Client: The target is a eukaryotic 4a-hydroxytetrahydrobiopterin dehydratase: CGRDTPLLPADVVAARLPFLPDWALSDDGKAISRSFVAKNWGAAMAFINAASEVCEDEGHHPDLHLTNWRDVRVVLSTHAVGGLTLPDLVLAAKLDTVEVE

The starting binder is a nanobody: QVQLVESGGGSAQPGGSLRLSCAVSGSISGLVILGWFRQAPGKQRELVARIIRTNGKINYADSVKGRFTISRDNGWNTVYLQSNSLKPEDSAVYYCNVAELPRGKSDMYFYWGQGTQVTVSS

Predicted starting complex, target first:
């Protein structure tokens, strides 16, 4: 994702967010996040490793948080433009295909 | 180019059931998310259920969990919504939808059917 990628208008984000029901819009509208509690540490790490492959293939990378040994939070935003871009939404949809135990 | 045709709508009594069908034709590639949305008069269109073709992952709206079931045939040529325990609040136009994300691109394409009316008597 490059710095030339256009910032998505708020109404476009709102129209597309229902296609991403596991993802929540941040209060400031500049990021989307998904959180879940994995079965155990191994399941959390398996998700993160599989997600890493998807992110590398897409050339776009979220913030990944593993806390409390199995709580996973994924945050997508395009810092270069200060908000959400189409790559953020596309990557969110592709991460929805990664198995979670 | 993807074409979607809904069927199976109609009238039902409270507690009744309807099975909605969505015929999917055309060339579909990449990541594909199929789903059902609905829109009641004066309200925003809302997600009812979706299914991801790649891994079969399903999400339901809280308002329909336990009552509605999304499914498909083996070839992904038809997507179904089995709507049980119908309530007057379920009255809406139901739309079939496909979101397609082509491989190797940061693009999303959306396809919508014409809609099928579901009316549950009060």
């Amino acid at each position: 994702c490059g710095r030339d990628t256009p910032l998505l208008p708020a109404d476009v984000v709102a129209a597309r967010l229902p296609f991403l029901p596991d993802w929540a819009l941040s209060d400031d509208g500049k990021a989307i996040s998904r959180s879940f509690v994995a079965k155990n540490w191994g399941a959390a790490m398996a998700f993160i490793n599989a997600a890493s492959e998807v992110c590398e293939d897409e050339g776009h990378h979220p913030d990944l948080h593993l806390t409390n040994w199995r709580d996973v939070r994924v945050v997508l935003s395009t810092h270069a433009v200060g908000g959400l871009t189409l790559p953020d939404l596309v990557l969110a949809a592709k991460l929805d295909t990664v198995e979670v135990e | 180019q993807v074409q979607l045709v809904e069927s199976g709508g109609g009238s039902a009594q409270p507690g009744g059931s309807l099975r909605l069908s969505c015929a999917v034709s055309g060339s579909i590639s990449g990541l594909v998310i199929l789903g059902w949305f609905r829109q009641a008069p004066g309200k925003q269109r809302e997600l009812v259920a979706r299914i991801i073709r790649t891994n079969g992952k399903i999400n339901y709206a809280d308002s329909v969990k336990g009552r509605f079931t999304i499914s498909r045939d083996n070839g992904w040529n038809t997507v179904y919504l089995q709507s049980n325990s119908l309530k007057p609040e379920d009255s809406a136009v139901y739309y079939c939808n496909v979101a397609e994300l082509p491989r190797g691109k940061s693009d999303m394409y959306f396809y919508w059917g014409q809609g099928t009316q579901v009316t549950v008597s009060s």

Where do they meet?

Consultant: On a largely hydrophobic helical surface of the target, including Phe19, Val90 and Ala93, bordered by acidic Asp22 and Asp96. Numbering runs sequentially along each chain, without an antibody scheme. All structures and binding effects here come from computation, not measurement.

Client: What about swapping L101F and G104N in the binder's CDR3?

Consultant: Leu101 packs on target Val90, Ala93 and Lys94, while Gly104 has no steady contact. The mutant ranks about the same. Phe101 keeps only Val90 and Ala93, and Asn104 finds no lasting partner, so the extra bulk apparently adds little. The starting design remains the baseline.

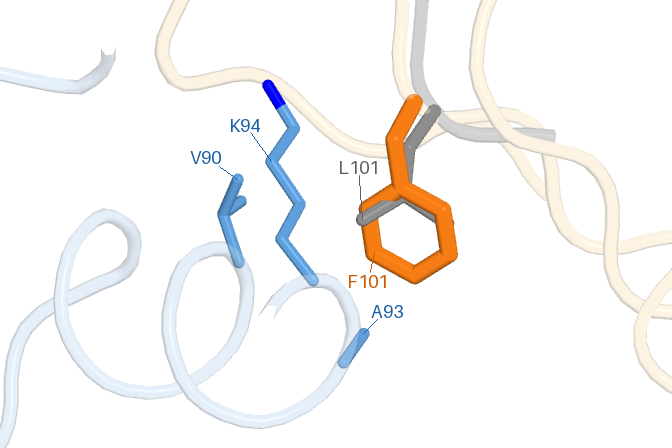
L101F beside target Val90, Ala93 and Lys94, with the old side chain gray, the new one orange and target residues blue. These views use one predicted model apiece and draw its polar contacts as dashes; only those that persist from model to model count as bonds in the text.

Client: And T54N with M108I?

Consultant: Thr54 in CDR2 grazes target Thr97, and Met108 in CDR3 lies against Leu86, Leu89 and Val90. Predicted binding is essentially unchanged, so neither swap is kept. Asn54 makes no steady contact, and Ile108 covers the same patch, which seems to accept either hydrophobic side chain.

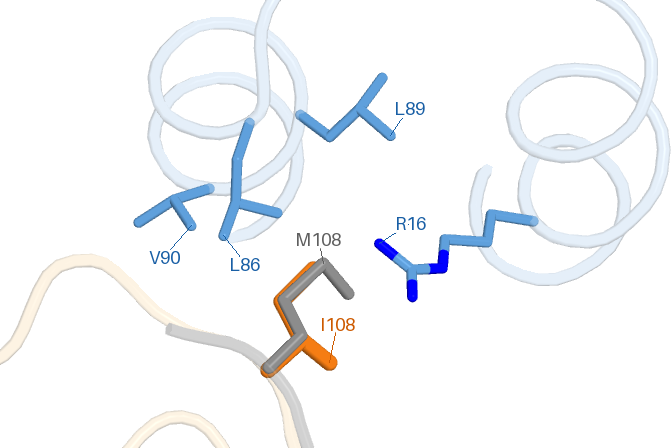
M108I with target Leu86, Leu89 and Val90.

Client: How does I33S with K57L fare?

Consultant: Ile33 in CDR1 brushes target Ala93. Lys57 in CDR2 forms a salt bridge with target Asp22, near the like-charged Arg34. The mutant is predicted to bind far more weakly and is dropped. Its placement is uncertain, so new contacts can't be read, though leucine cannot supply that salt bridge.

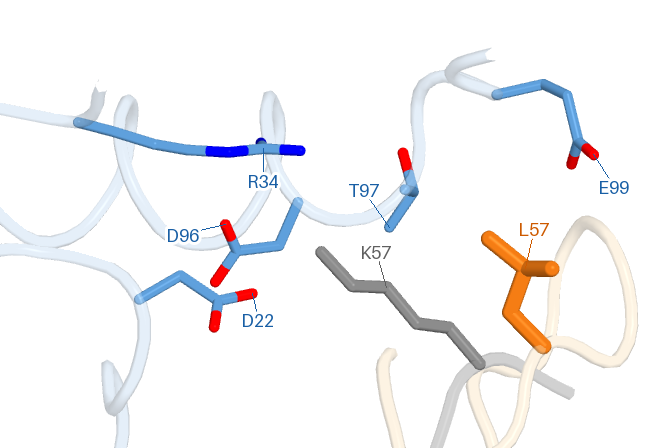
K57L near target Asp22, Arg34 and Asp96.

Client: What about I33Q and K57R at those positions?

Consultant: These replace the same light touch on target Ala93 and bridge to Asp22. The modelled interaction gets stronger, making this the baseline. Gln33 hydrogen-bonds to the backbone of target Phe19. Arg57 bridges both Asp22 and Asp96 and bonds to the Asp96 backbone, plausibly because its broad charged tip can serve several partners. Binder Asp107 also pairs with target Arg16, while some packing elsewhere is lost. Either swap could be responsible.

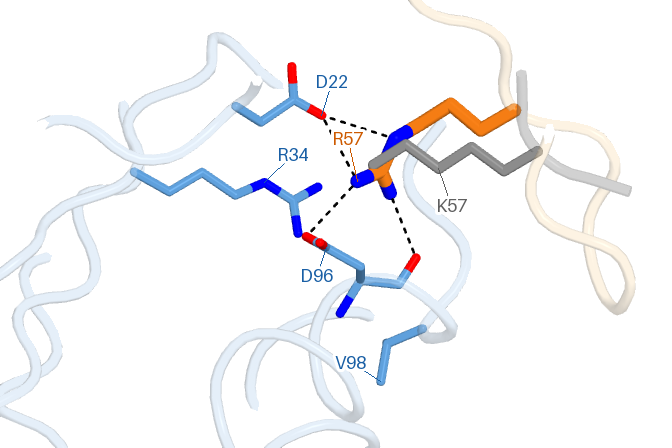
K57R with target Asp22, Arg34 and Asp96.

Client: What happens with R50Q and S106T?

Consultant: Arg50 in CDR2 rests on target Pro21 and bridges Asp22 and Asp96. Ser106 in CDR3 skims Leu86 and Val90. The mutant ranks far worse and is set aside. No reliable binding position emerges, but removing a positive charge between two acids is a likely cause.

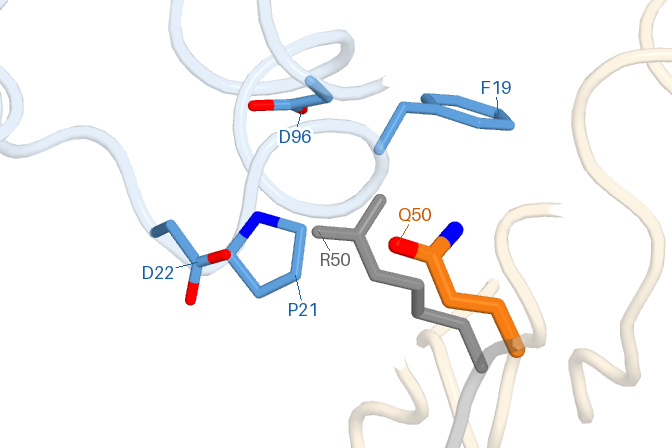
R50Q near target Pro21, Asp22 and Asp96.

Client: And N55Y with S106T?

Consultant: Asn55 in CDR2 hydrogen-bonds to the backbone of target Asp96 and Thr97, and Ser106 has only its glancing contacts. This pair is predicted to weaken binding sharply, so the baseline stands. The model cannot place the binder with confidence, leaving it unclear which swap is at fault.

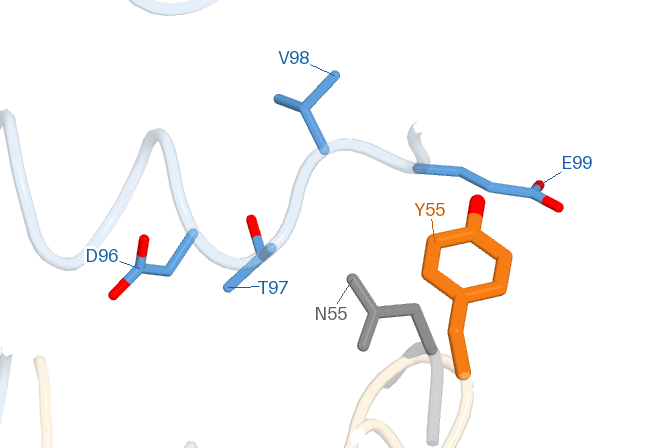
N55Y near target Asp96, Thr97, Val98 and Glu99.

Client: What about R50S with I52W?

Consultant: Arg50 holds both target aspartates, and nearby Ile52 packs on Asp96 and Thr97. The modelled interaction gets much weaker, and both swaps are discarded. The arrangement is again uncertain. Serine lacks arginine's reach and charge, and tryptophan may crowd the site.

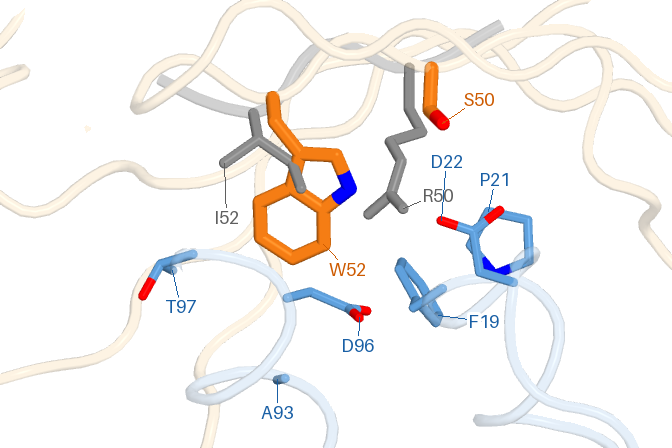
R50S and I52W near target Pro21, Asp22, Asp96 and Thr97.

Client: How about T54S and A99M?

Consultant: Thr54 grazes target Thr97, and Ala99 in CDR3 has no steady contact in this baseline. The mutant is predicted to bind more tightly, and both swaps carry forward. Ser54 still only grazes Thr97, but Met99 reaches target Phe19. Binder Met108 settles onto Leu86, Leu89 and Val90, while Asp107 loses its bridge to Arg16. Fuller hydrophobic packing may explain the gain, though neither swap is tested alone.

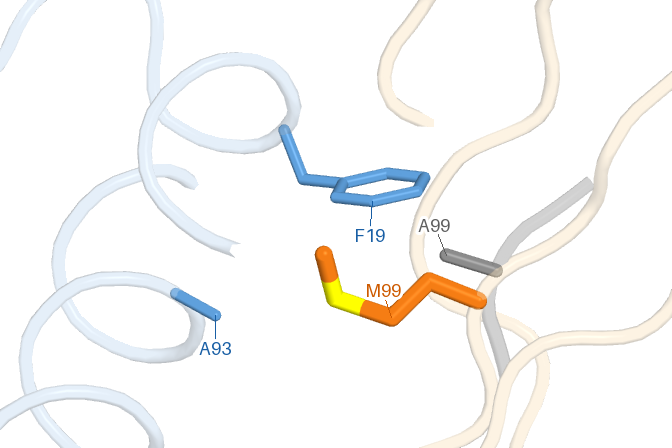
A99M with target Phe19 and Ala93.

Client: What do R50W and N59Q do?

Consultant: Both Arg50 and Asn59 in CDR2 pack on target Pro21, with Arg50 bridging the aspartates and Asn59 hydrogen-bonding to Asp22. The mutant ranks far worse and isn't kept. Both new residues still touch Pro21, and Trp50 bonds to the backbone of target Pro18. That apparently cannot make up for their lost links to the acids.

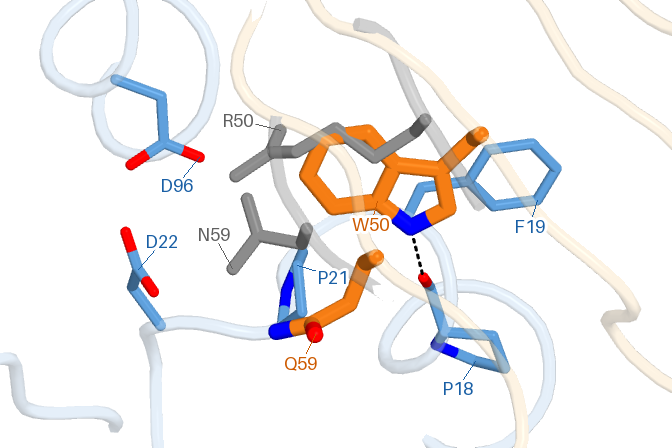
R50W and N59Q with target Pro18, Pro21, Asp22 and Asp96.

Client: And L101Y with D107F?

Consultant: Leu101 packs on target Ala93 and Lys94, while Asp107 in CDR3 now only brushes Leu86 and Val90. Predicted binding becomes much weaker, so the baseline holds. Tyr101 retains only Lys94, Phe107 gains nothing, and binder Met99 leaves target Phe19. The rings may disturb the loop's fit, although phenylalanine at 101 is tolerated in the starting design.

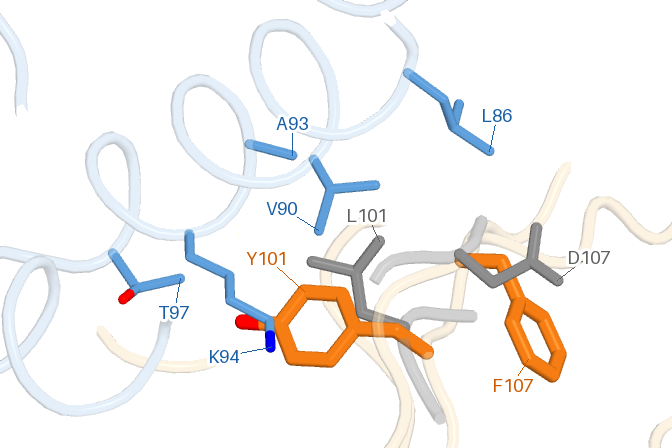
L101Y and D107F with target Leu86, Val90, Ala93 and Lys94.

Client: What about S106T with D107T?

Consultant: Both old residues skim target Leu86 and Val90, with Ser106 also near Glu58 and Pro87. The ranking hardly moves, and the baseline stays. Thr106 packs on Pro87 and Val90, while Thr107 remains peripheral. Threonine at 106 is therefore not always harmful.

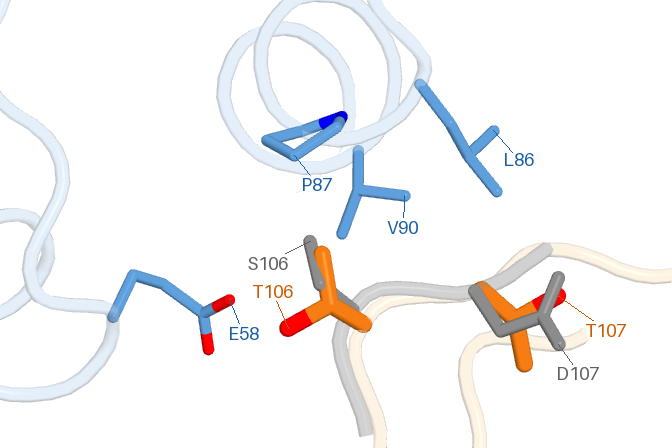
S106T and D107T with target Leu86, Pro87 and Val90.

Client: How do N55Y and S106D fare together?

Consultant: Asn55 bonds to the backbone of target Asp96 and Thr97, and Ser106 touches the target only lightly. These swaps are predicted to strengthen binding and join the baseline. Tyr55 lies along target Thr97, Val98 and Glu99 and bonds to the Val98 backbone. Binder Val32 and Ser54 close on Thr97, while Arg57 loosens from Asp96. Asp106 makes little contact, so the ring's wider coverage is the likelier reason. The contacts don't explain why N55Y fares so differently with S106T on the earlier baseline.

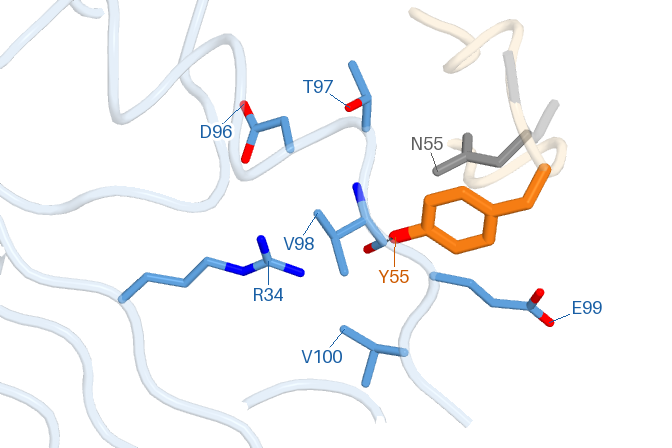
N55Y alongside target Thr97, Val98 and Glu99.

Client: What about D106S with D107V?

Consultant: Asp106 grazes target Leu86 and Val90. In this baseline, Asp107 bridges target Arg16 and packs on Leu86. The mutant ranks about level and isn't adopted. Ser106 and Val107 make only glancing contacts, while binder Lys105 gains a backbone hydrogen bond to target Lys94. Neither aspartate appears essential.

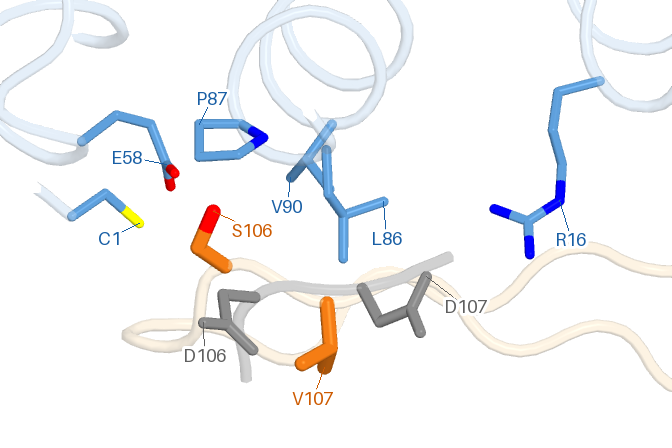
D106S and D107V with target Arg16, Leu86 and Val90.

Client: And R50T with D107E?

Consultant: Arg50 contacts target Pro21, Asp22 and Asp96, and Asp107 contacts Arg16 and Leu86. The mutant is predicted to bind far more weakly and is dropped. Thr50 just reaches Pro21 and Glu107 just reaches Val90, with the salt bridges at both positions gone. Since the Arg16 bridge seems dispensable, losing Arg50 probably matters more.

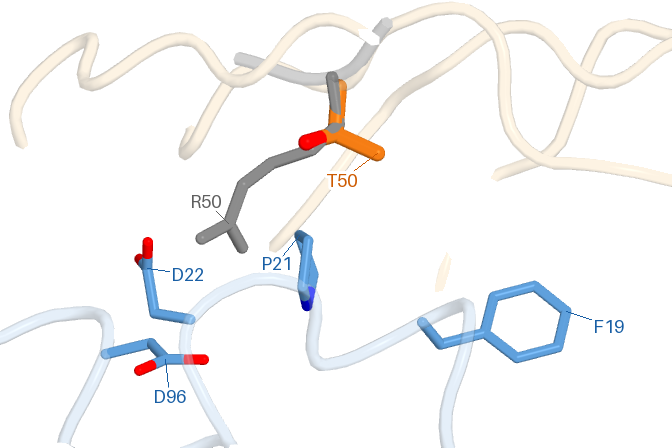
R50T with target Pro21, Asp22 and Asp96.

Client: How about Y55H with F110V?

Consultant: Tyr55 covers target Thr97 through Glu99, and Phe110 in CDR3 packs on Arg16 and Phe19. The modelled interaction is about as strong as before, leaving the baseline in place. His55 covers the same stretch and bonds to the Asp96 backbone, suggesting that either ring suits it. Val110 keeps only Phe19, which binder Met108 now also touches, perhaps compensating.

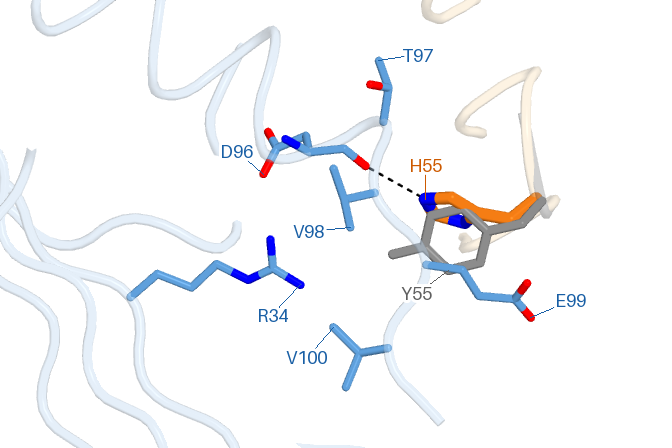
Y55H with target Asp96, Thr97, Val98 and Glu99.

Client: What happens with R50F and R57H?

Consultant: Both arginines bridge target Asp22, and Arg50 also contacts Asp96 and Pro21. The mutant ranks worse and is not carried forward. Phe50 preserves the Pro21 packing, but His57 only brushes Asp22. The missing salt bridges probably account for the decline.

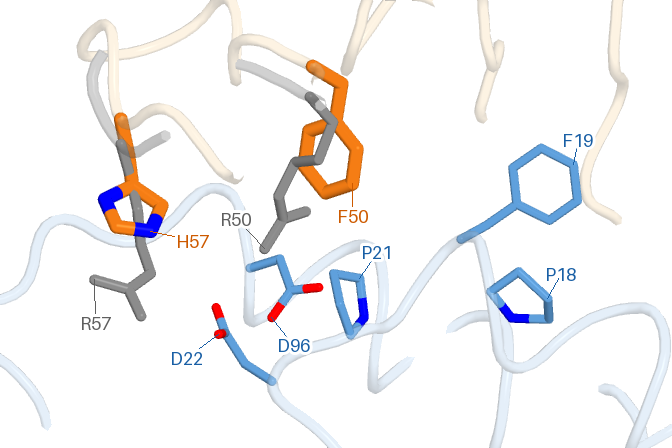
R50F and R57H with target Pro21, Asp22 and Asp96.

Client: And N97I with D106M?

Consultant: The binder's Asn97 in CDR3 grazes target Phe19, and Asp106 skims Leu86 and Val90. The pair is predicted to weaken binding, so the baseline stays. Ile97 packs on Phe19 and Met106 on Glu58, Pro87 and Val90, while binder Asp107 slips off Leu86. These mostly added contacts don't explain the result.

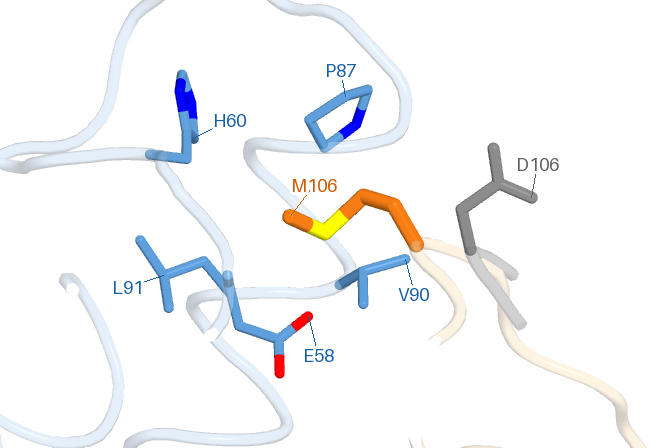
D106M with target Glu58, Pro87 and Val90.

Client: Which design ranks best overall?

Consultant: The one carrying I33Q, T54S, N55Y, K57R, A99M and S106D: QVQLVESGGGSAQPGGSLRLSCAVSGSISGLVQLGWFRQAPGKQRELVARIIRSYGRINYADSVKGRFTISRDNGWNTVYLQSNSLKPEDSAVYYCNVMELPRGKDDMYFYWGQGTQVTVSS

It ranks far better than the start and has a confidently modelled interface, though whether it really binds is unknown.

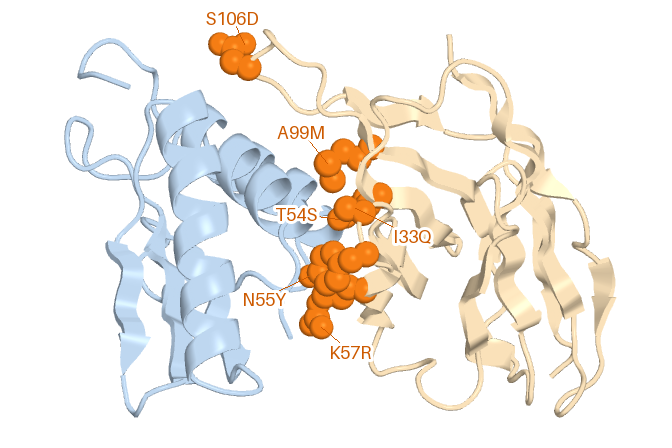
The final complex, with the target pale blue, the binder pale orange and side chains that differ from the start as orange spheres.

Client: So what does this target want from a binder?

Consultant: The predictions favor positive charge facing target Asp22 and Asp96, supplied by binder Arg50 and Arg57 and supported by Asn59. Every mutant lacking Arg50 ranks worse, although each carries a second swap. They also favor hydrogen bonds to the target's backbone, from Gln33 to Phe19 and from Ser54 to Thr97, with a tyrosine or histidine ring at 55 along the loop from Thr97 to Glu99.

Hydrophobic side chains carry the rest. Binder Phe37, Phe110 and Trp112 surround target Phe19, and Leu47 meets Pro21. Binder Met99 and Leu101 cover target Ala93 in the final model, while methionine or isoleucine at 108 suits Leu89 and Val90.

Binder positions 106 and 107 accept several small side chains. The predictions argue against removing the charge at 50 or 57, pairing bulky rings at 101 and 107, or assuming that extra hydrophobic contact alone improves a design.